# Reshaping a nanobody interface against PhnB

The target is the PhnB protein from Polyangia, or possibly one domain of it. Its binding site joins a face of a helix to nearby loop and strand residues.

Target sequence: MRFMMMMMSTEPSESDLPPDPKLGAAIGKFTVEMMKAGVVLMTGGLGPSSMATRIHLEGGVTSAVDGPFPESKELASGFAIIQVKSKEEALEYGRRFMAVHKEALGPSYQGVLEIRPLVGPEDLHR

Starting nanobody sequence: QVQLQESGGGLVQPGGSLRLSCAASGTIVSLVTMGWYRQAPGKERELVASILNLGLTYYAESVEGRFTISRDNVKNTLYLQMNSLKPEDTAMYYCRDFFTDSWGQGTQVTVSS

A model of the two together, with the target as the first chain:
Amino acid sequence: MRFMMMMMSTEPSESDLPPDPKLGAAIGKFTVEMMKAGVVLMTGGLGPSSMATRIHLEGGVTSAVDGPFPESKELASGFAIIQVKSKEEALEYGRRFMAVHKEALGPSYQGVLEIRPLVGPEDLHR
Amino acid sequence: QVQLQESGGGLVQPGGSLRLSCAASGTIVSLVTMGWYRQAPGKERELVASILNLGLTYYAESVEGRFTISRDNVKNTLYLQMNSLKPEDTAMYYCRDFFTDSWGQGTQVTVSS
């Protein structure tokens, strides 16, 4: 089963501060553990929403809107695609990933990791 | 269609070196996780090394410090540099695209005196 894991961030502060080096090192270590299990298919980081453009189609007309998007609460900052045996395994990797953030950044850290299944042609008929 | 073609295997003495190549088409080696597996006779296929699209690498403990995975994004080719080879490195070596679950036909590495 394939899942997309998306790390969500809140605008507008999503890239104004230097990266926390403890978090970066801890994420790297956890990622190597996932690679040892052979479950990581693809990863990516996304630029802040200030670098983004949305194309709207309304009334048959397209328009482009540049960021940042301060009213949006579901701005993805990074993703991974994983292949695991079950949803429970994906959720366990997700819990461990968020525990890495808690450990590196402290118990007051708040964040959202969204885990969604990738759908194939078979799943579209269900 | 993804096609993976390994080359560079052969017969080598203990302590020698080989460089394996995996030429890819139908995929881009820098956009997905790529890796090298090996299978010795009578054993299960094992992951030797992998590289994420963003460049982070993994090595099996048995090869760490001796093997190096790399890629050439212009040639769309994955490499495995194998140094200080041991008889226990004798196996068929396979390139894998993790995203499409595609495999090459393999290249034989034989380390013997």

On the target, the helix supplies G28, T31, V32, M35 and K36, the loop G38 and V40, and the strands R2, L41 to G44, and I81. Numbering runs sequentially along each chain, without an antibody scheme. All structures and binding outcomes here are computed predictions, not measurements.

Every replacement is in the nanobody. Each candidate is built from and compared with the incumbent, the best design so far.

## Candidate 1: L54→Y + F98→M

Under L54→Y + F98→M, the interface is predicted to become far weaker. Originally, L54 in CDR2 rests against target T43 and G44, and F98 in CDR3 covers target G38. The candidate cannot be placed reliably on the target, and either replacement could be responsible.

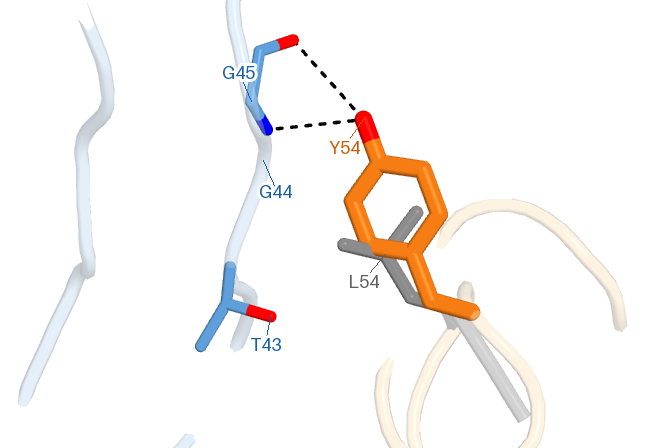
L54→Y near target T43, G44 and G45, with the old side chain gray, the new one orange and target residues blue. Throughout, dashed lines are the polar contacts of just the one model drawn; only those that persist from model to model count as bonds in the text.

## Candidate 2: L31→V + L52→I

Predicted binding after L31→V + L52→I improves, and both are carried forward. In CDR1, V31 settles against target M42, which leucine only grazed. In CDR2, I52 keeps target M35 but gives up V40. Binder L56 also gains target G28, while binder L54 loses target G44. Side chains branched nearer the backbone may fit better here, though neither replacement is tested alone.

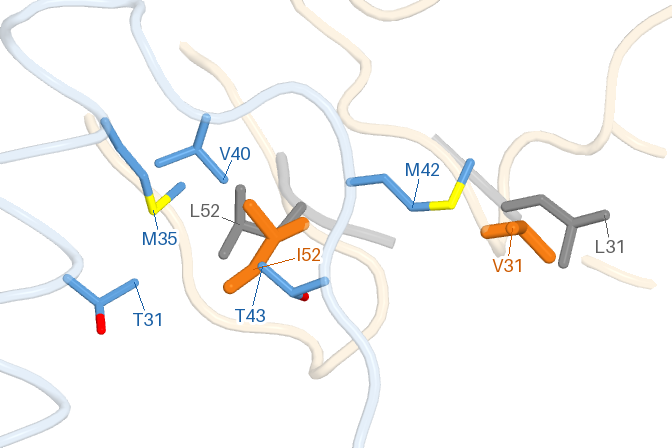
L31→V + L52→I with target T31, M35, V40, M42 and T43.

## Candidate 3: V32→E + F99→M

Our model estimates that V32→E + F99→M greatly diminishes binding. Binder V32 in CDR1 skims target L41 and M42, while F99 in CDR3 lies against target M42 and I81 and makes a backbone hydrogen bond to R2. No dependable complex emerges afterward. A charge beside nonpolar residues and a lost ring are both plausible costs.

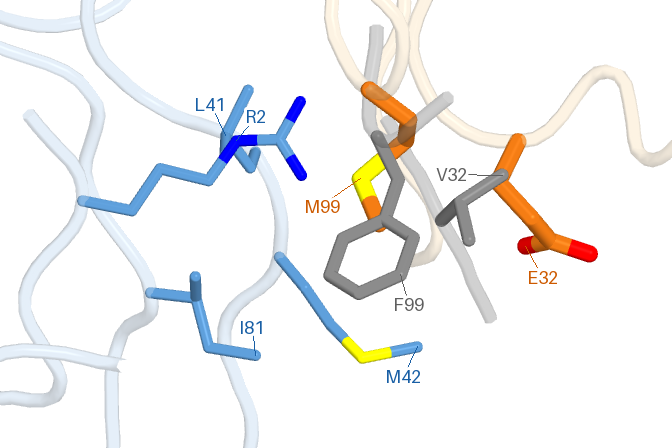
V32→E + F99→M with target R2, L41, M42 and I81.

## Candidate 4: Y58→M

Assuming the binder acquires Y58→M, the complex is expected to be more stable, making this the new incumbent. The CDR2 tyrosine meets target M35 and K36; methionine keeps both and adds target V32. Its flexible chain may follow the helix better than a rigid ring, although binder N53 loses its packing against target T43.

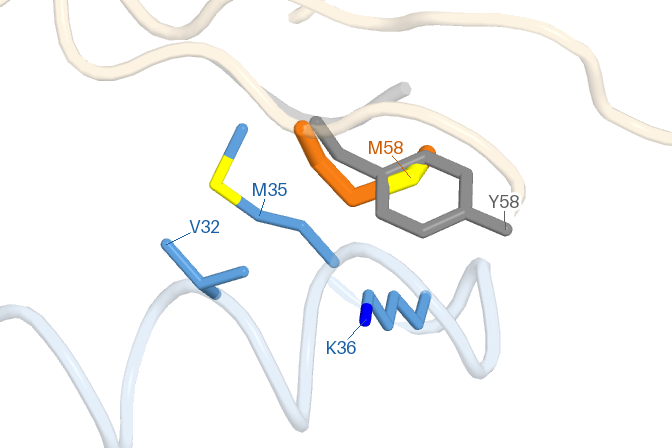
Y58→M with target V32, M35 and K36.

## Candidate 5: V31→Y + T33→L

Under V31→Y + T33→L, the modelled interface becomes much weaker. Y31 scarcely reaches target M42, valine's former partner. T33 in CDR1 hydrogen-bonds through its hydroxyl to the backbone of target V40 and L41. Leucine cannot, though it keeps the backbone-to-backbone bond with L41 and adds contact with target M35. Binder N53 also loses a hydrogen bond to target T43, so extra hydrophobic bulk seems a poor trade for polar pairing.

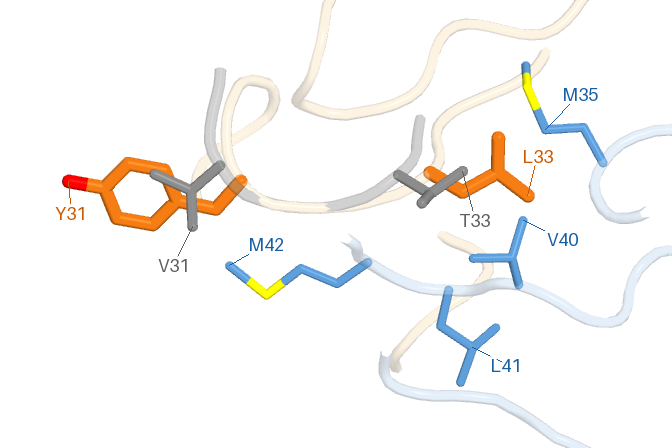
V31→Y + T33→L with target M35, V40, L41 and M42.

## Candidate 6: L54→D + F99→Y

Computed binding after L54→D + F99→Y improves, and both join the incumbent. L54 by now only brushes target T43, and D54 has no persistent partner. Y99 retains phenylalanine's contacts with target R2, M42 and I81. The contacts do not explain the gain or show which replacement supplies it.

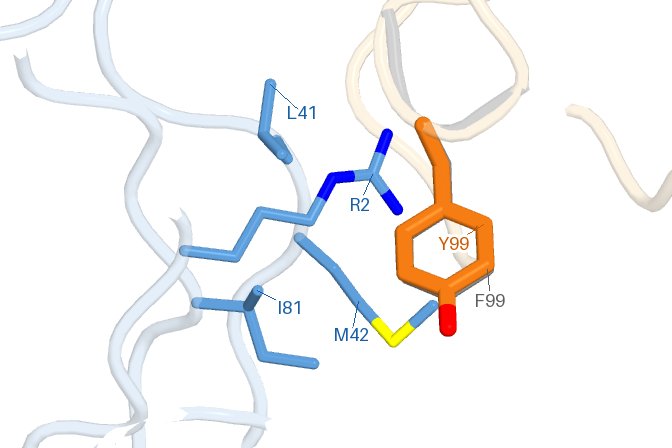
F99→Y with target R2, L41, M42 and I81.

## Candidate 7: S50→F

Our model estimates that S50→F sharply diminishes binding. The small CDR2 serine sits just within reach of target M35. With phenylalanine there is no convincing bound arrangement, suggesting too little room for a ring.

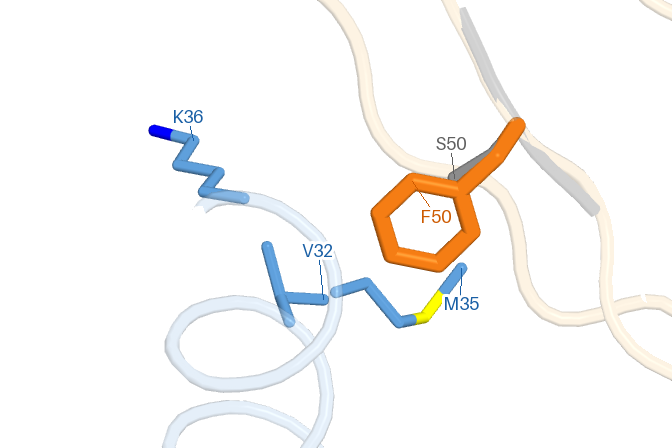
S50→F laid onto the incumbent's pose, with target V32, M35 and K36.

## Candidate 8: V31→T + Y99→F

If the binder acquires V31→T + Y99→F, the complex is predicted to be less stable. Threonine resembles valine in shape but is more polar, and its contact with target M42 fades. F99 keeps tyrosine's partners, though its missing hydroxyl could still matter.

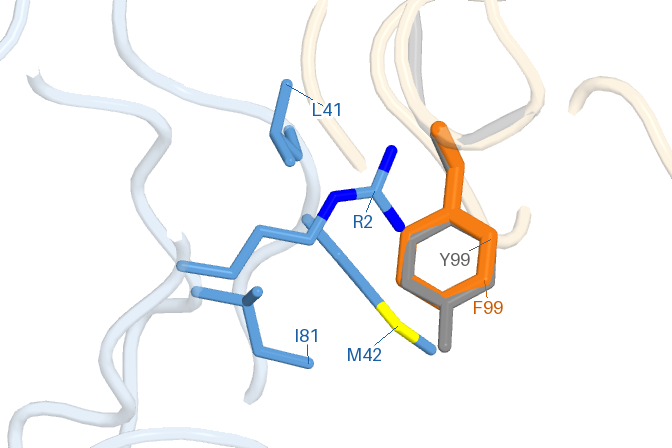
Y99→F with target R2, L41, M42 and I81.

## Candidate 9: T100→I

Under T100→I, the interface is expected to weaken. T100 in CDR3 has no lasting target contact, and isoleucine merely grazes target R126. That difference leaves the loss unexplained.

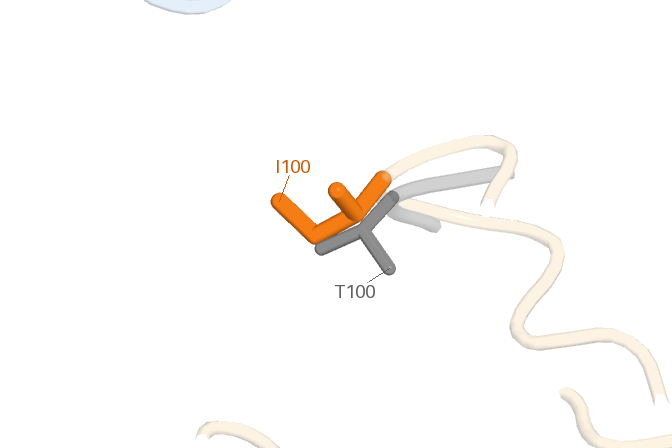
T100→I, with no target residue close enough to draw.

## Candidate 10: Y99→D

Predicted binding after Y99→D is greatly reduced. Tyrosine spreads its ring over target M42 and I81, whereas the aspartate candidate finds no reliable placement. This lone replacement suggests that a short, charged group cannot serve that hydrophobic patch, even with the target's positive R2 nearby.

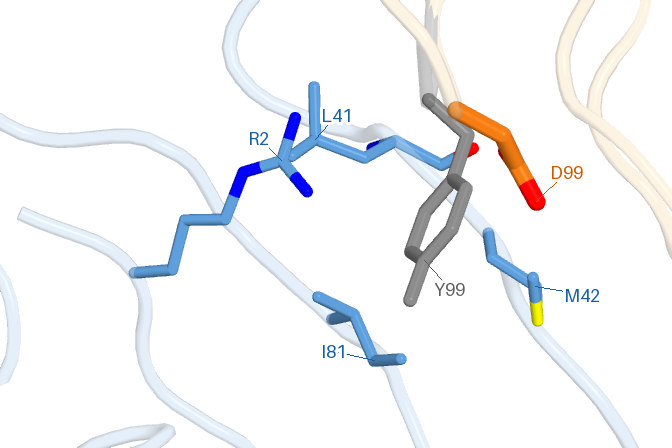
Y99→D laid onto the incumbent's pose, with target R2, L41, M42 and I81.

## Candidate 11: I52→S + Y99→Q

By our model's estimate, I52→S + Y99→Q severely diminishes binding. Polar side chains replace those covering target M35 (I52) and target M42 and I81 (Y99), and the binding geometry becomes uncertain. Lost hydrophobic contact at either spot could account for it.

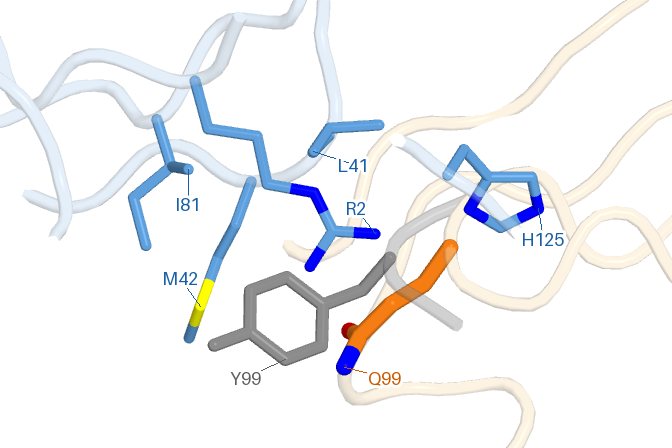
Y99→Q with target R2, L41, M42, I81 and H125.

## Candidate 12: L56→Y

Assuming the binder takes on L56→Y, the modelled complex is far less stable. In CDR2, leucine lies across target T31, V32 and M35. Tyrosine instead meets target G28 and T31, leaving V32 and M35. The larger ring apparently cannot occupy leucine's seat on the helix.

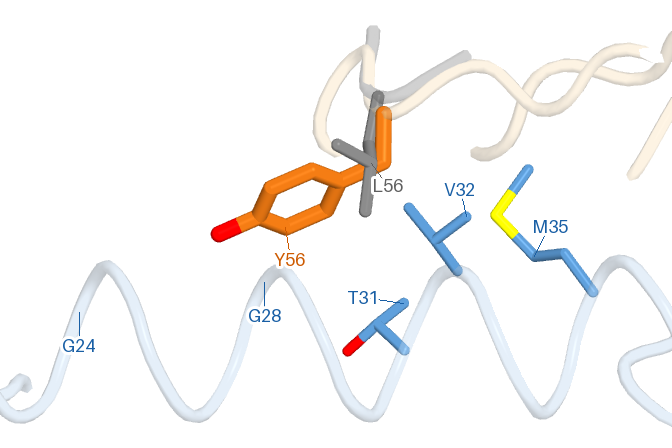
L56→Y with target G24, G28, T31, V32 and M35.

## Candidate 13: V32→G + Y59→L

Under V32→G + Y59→L, the predicted interface becomes far weaker. Before and after, binder position 32 only skims target L41 and M42, as position 59 in CDR2 does target K36. Contacts offer no explanation; the original residues may support the nanobody's own loops.

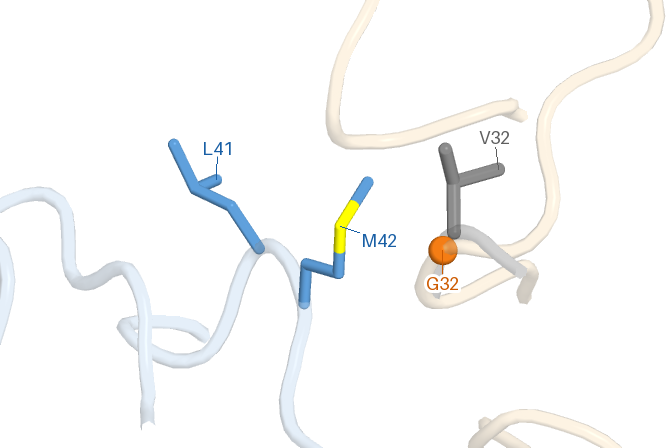
Binder V32→G with target L41 and M42.

## Candidate 14: S50→D + Y99→V

Computed binding after S50→D + Y99→V falls steeply, with no trustworthy complex to inspect. Aspartate brings a charge to a position bordering target M35, and valine offers less surface than tyrosine to target M42 and I81. Either could be costly.

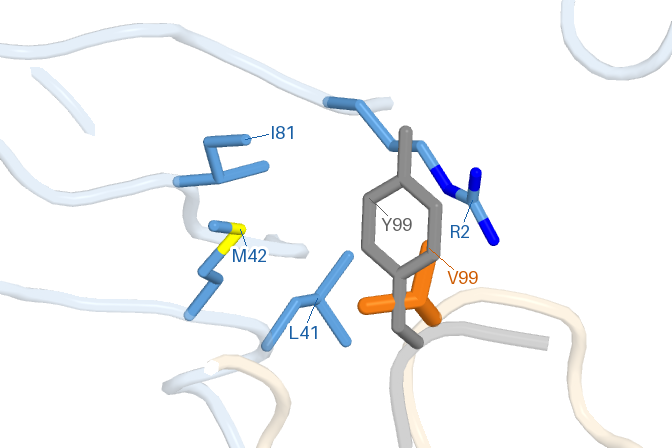
Y99→V with target R2, L41, M42 and I81.

## Candidate 15: V31→I + F98→M

Our model estimates that V31→I + F98→M diminishes binding. I31 preserves valine's contact with target M42. F98 covers target G38 and L41, but methionine keeps only G38. Binder T33 and Y99 gain packing against target V40 and L41, respectively, without offsetting the loss. The ring may matter, although its effect is not isolated.

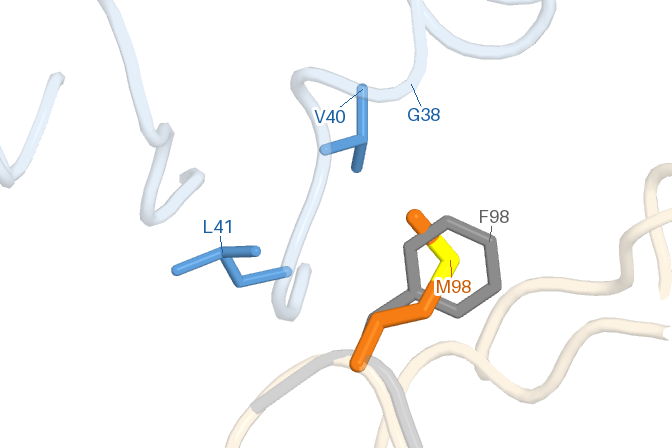
F98→M with target G38, V40 and L41.

## Candidate 16: L56→V + Y99→F

Should the binder acquire L56→V + Y99→F, the complex is expected to be less stable. Valine retains target M35 but loses T31 and V32, while contacts at binder position 99 are unchanged. Valine is probably too short to span the helix face, though Y99→F may contribute.

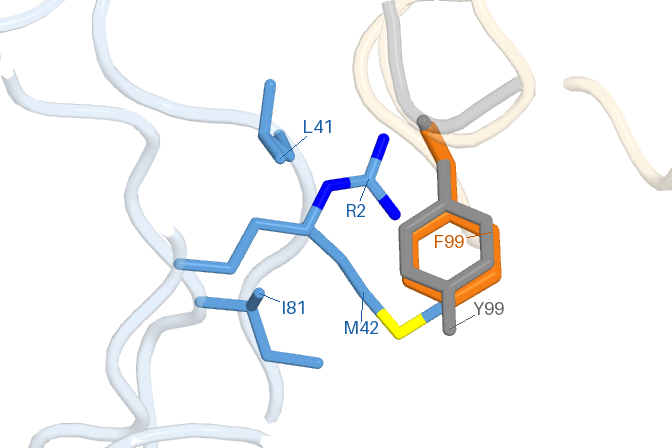
Y99→F with target R2, L41, M42 and I81.

## Candidate 17: T33→I

Under T33→I, the interface is predicted to become much weaker, and no clear binding mode remains. Isoleucine shares threonine's branching but lacks the hydroxyl that bonds to the backbone of target V40 and L41. Together with candidate 5, this points to those bonds as important, though added bulk may also hurt.

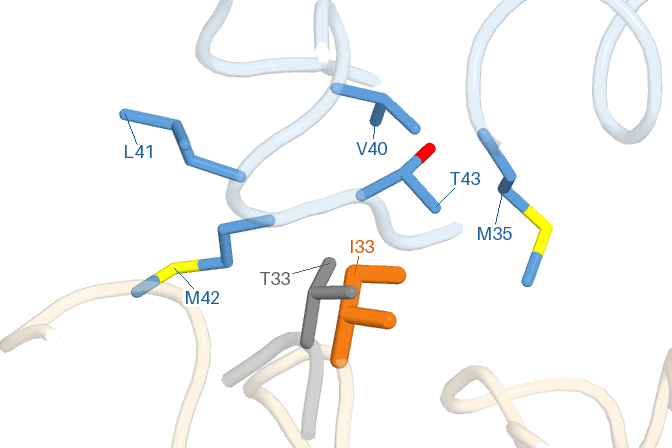
T33→I with target M35, V40, L41, M42 and T43.

## Candidate 18: T33→G + Y99→L

Predicted binding after T33→G + Y99→L drops sharply, without a credible bound structure. Glycine removes the hydroxyl serving target V40 and L41, and leucine removes the ring over target M42 and I81. Both losses echo earlier candidates, but their shares cannot be separated.

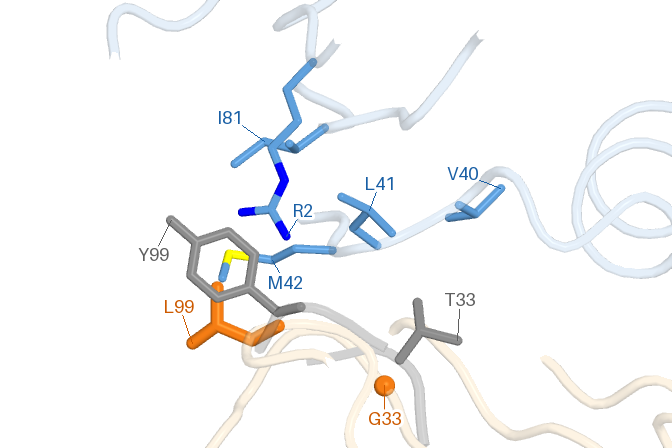
T33→G + Y99→L laid onto the incumbent's pose, with target R2, V40, L41, M42 and I81.

## The resulting design

Candidate 6 is the overall best, carrying L31→V + L52→I + L54→D + Y58→M + F99→Y. It is predicted to bind far better than the starting nanobody, with moderate confidence in the modelled interface.

Final sequence: QVQLQESGGGLVQPGGSLRLSCAASGTIVSVVTMGWYRQAPGKERELVASIINDGLTMYAESVEGRFTISRDNVKNTLYLQMNSLKPEDTAMYYCRDFYTDSWGQGTQVTVSS

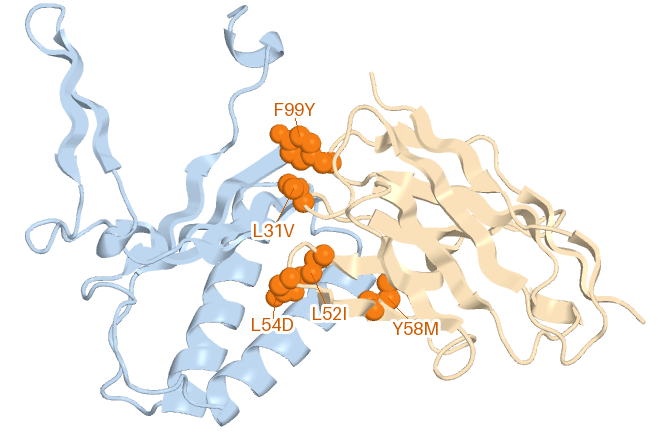
The whole final complex, with the target pale blue, the binder pale orange and side chains that differ from the start as orange spheres.

## What this target wants from a binder

Along the target's helix, the predictions favor fitted, nonaromatic hydrophobic side chains: binder I52, L56 and M58 all meet target M35, and the last two also cover target V32. At the target's V40 and L41 backbone, they favor a small hydrogen-bonding residue, binder T33. Beside it, binder V31 and N53 rest against target M42 and T43, respectively.

In CDR3 they favor aromatic rings, with F98 over target G38 and L41, and Y99 over target M42 and I81 while making a backbone hydrogen bond to R2. Much of that evidence comes from paired replacements.

The predictions argue most directly against large rings at binder positions 50 and 56, isoleucine at 33 or 100, and aspartate at 99. Even positions with little target contact deserve care, since replacing them can greatly weaken predicted binding.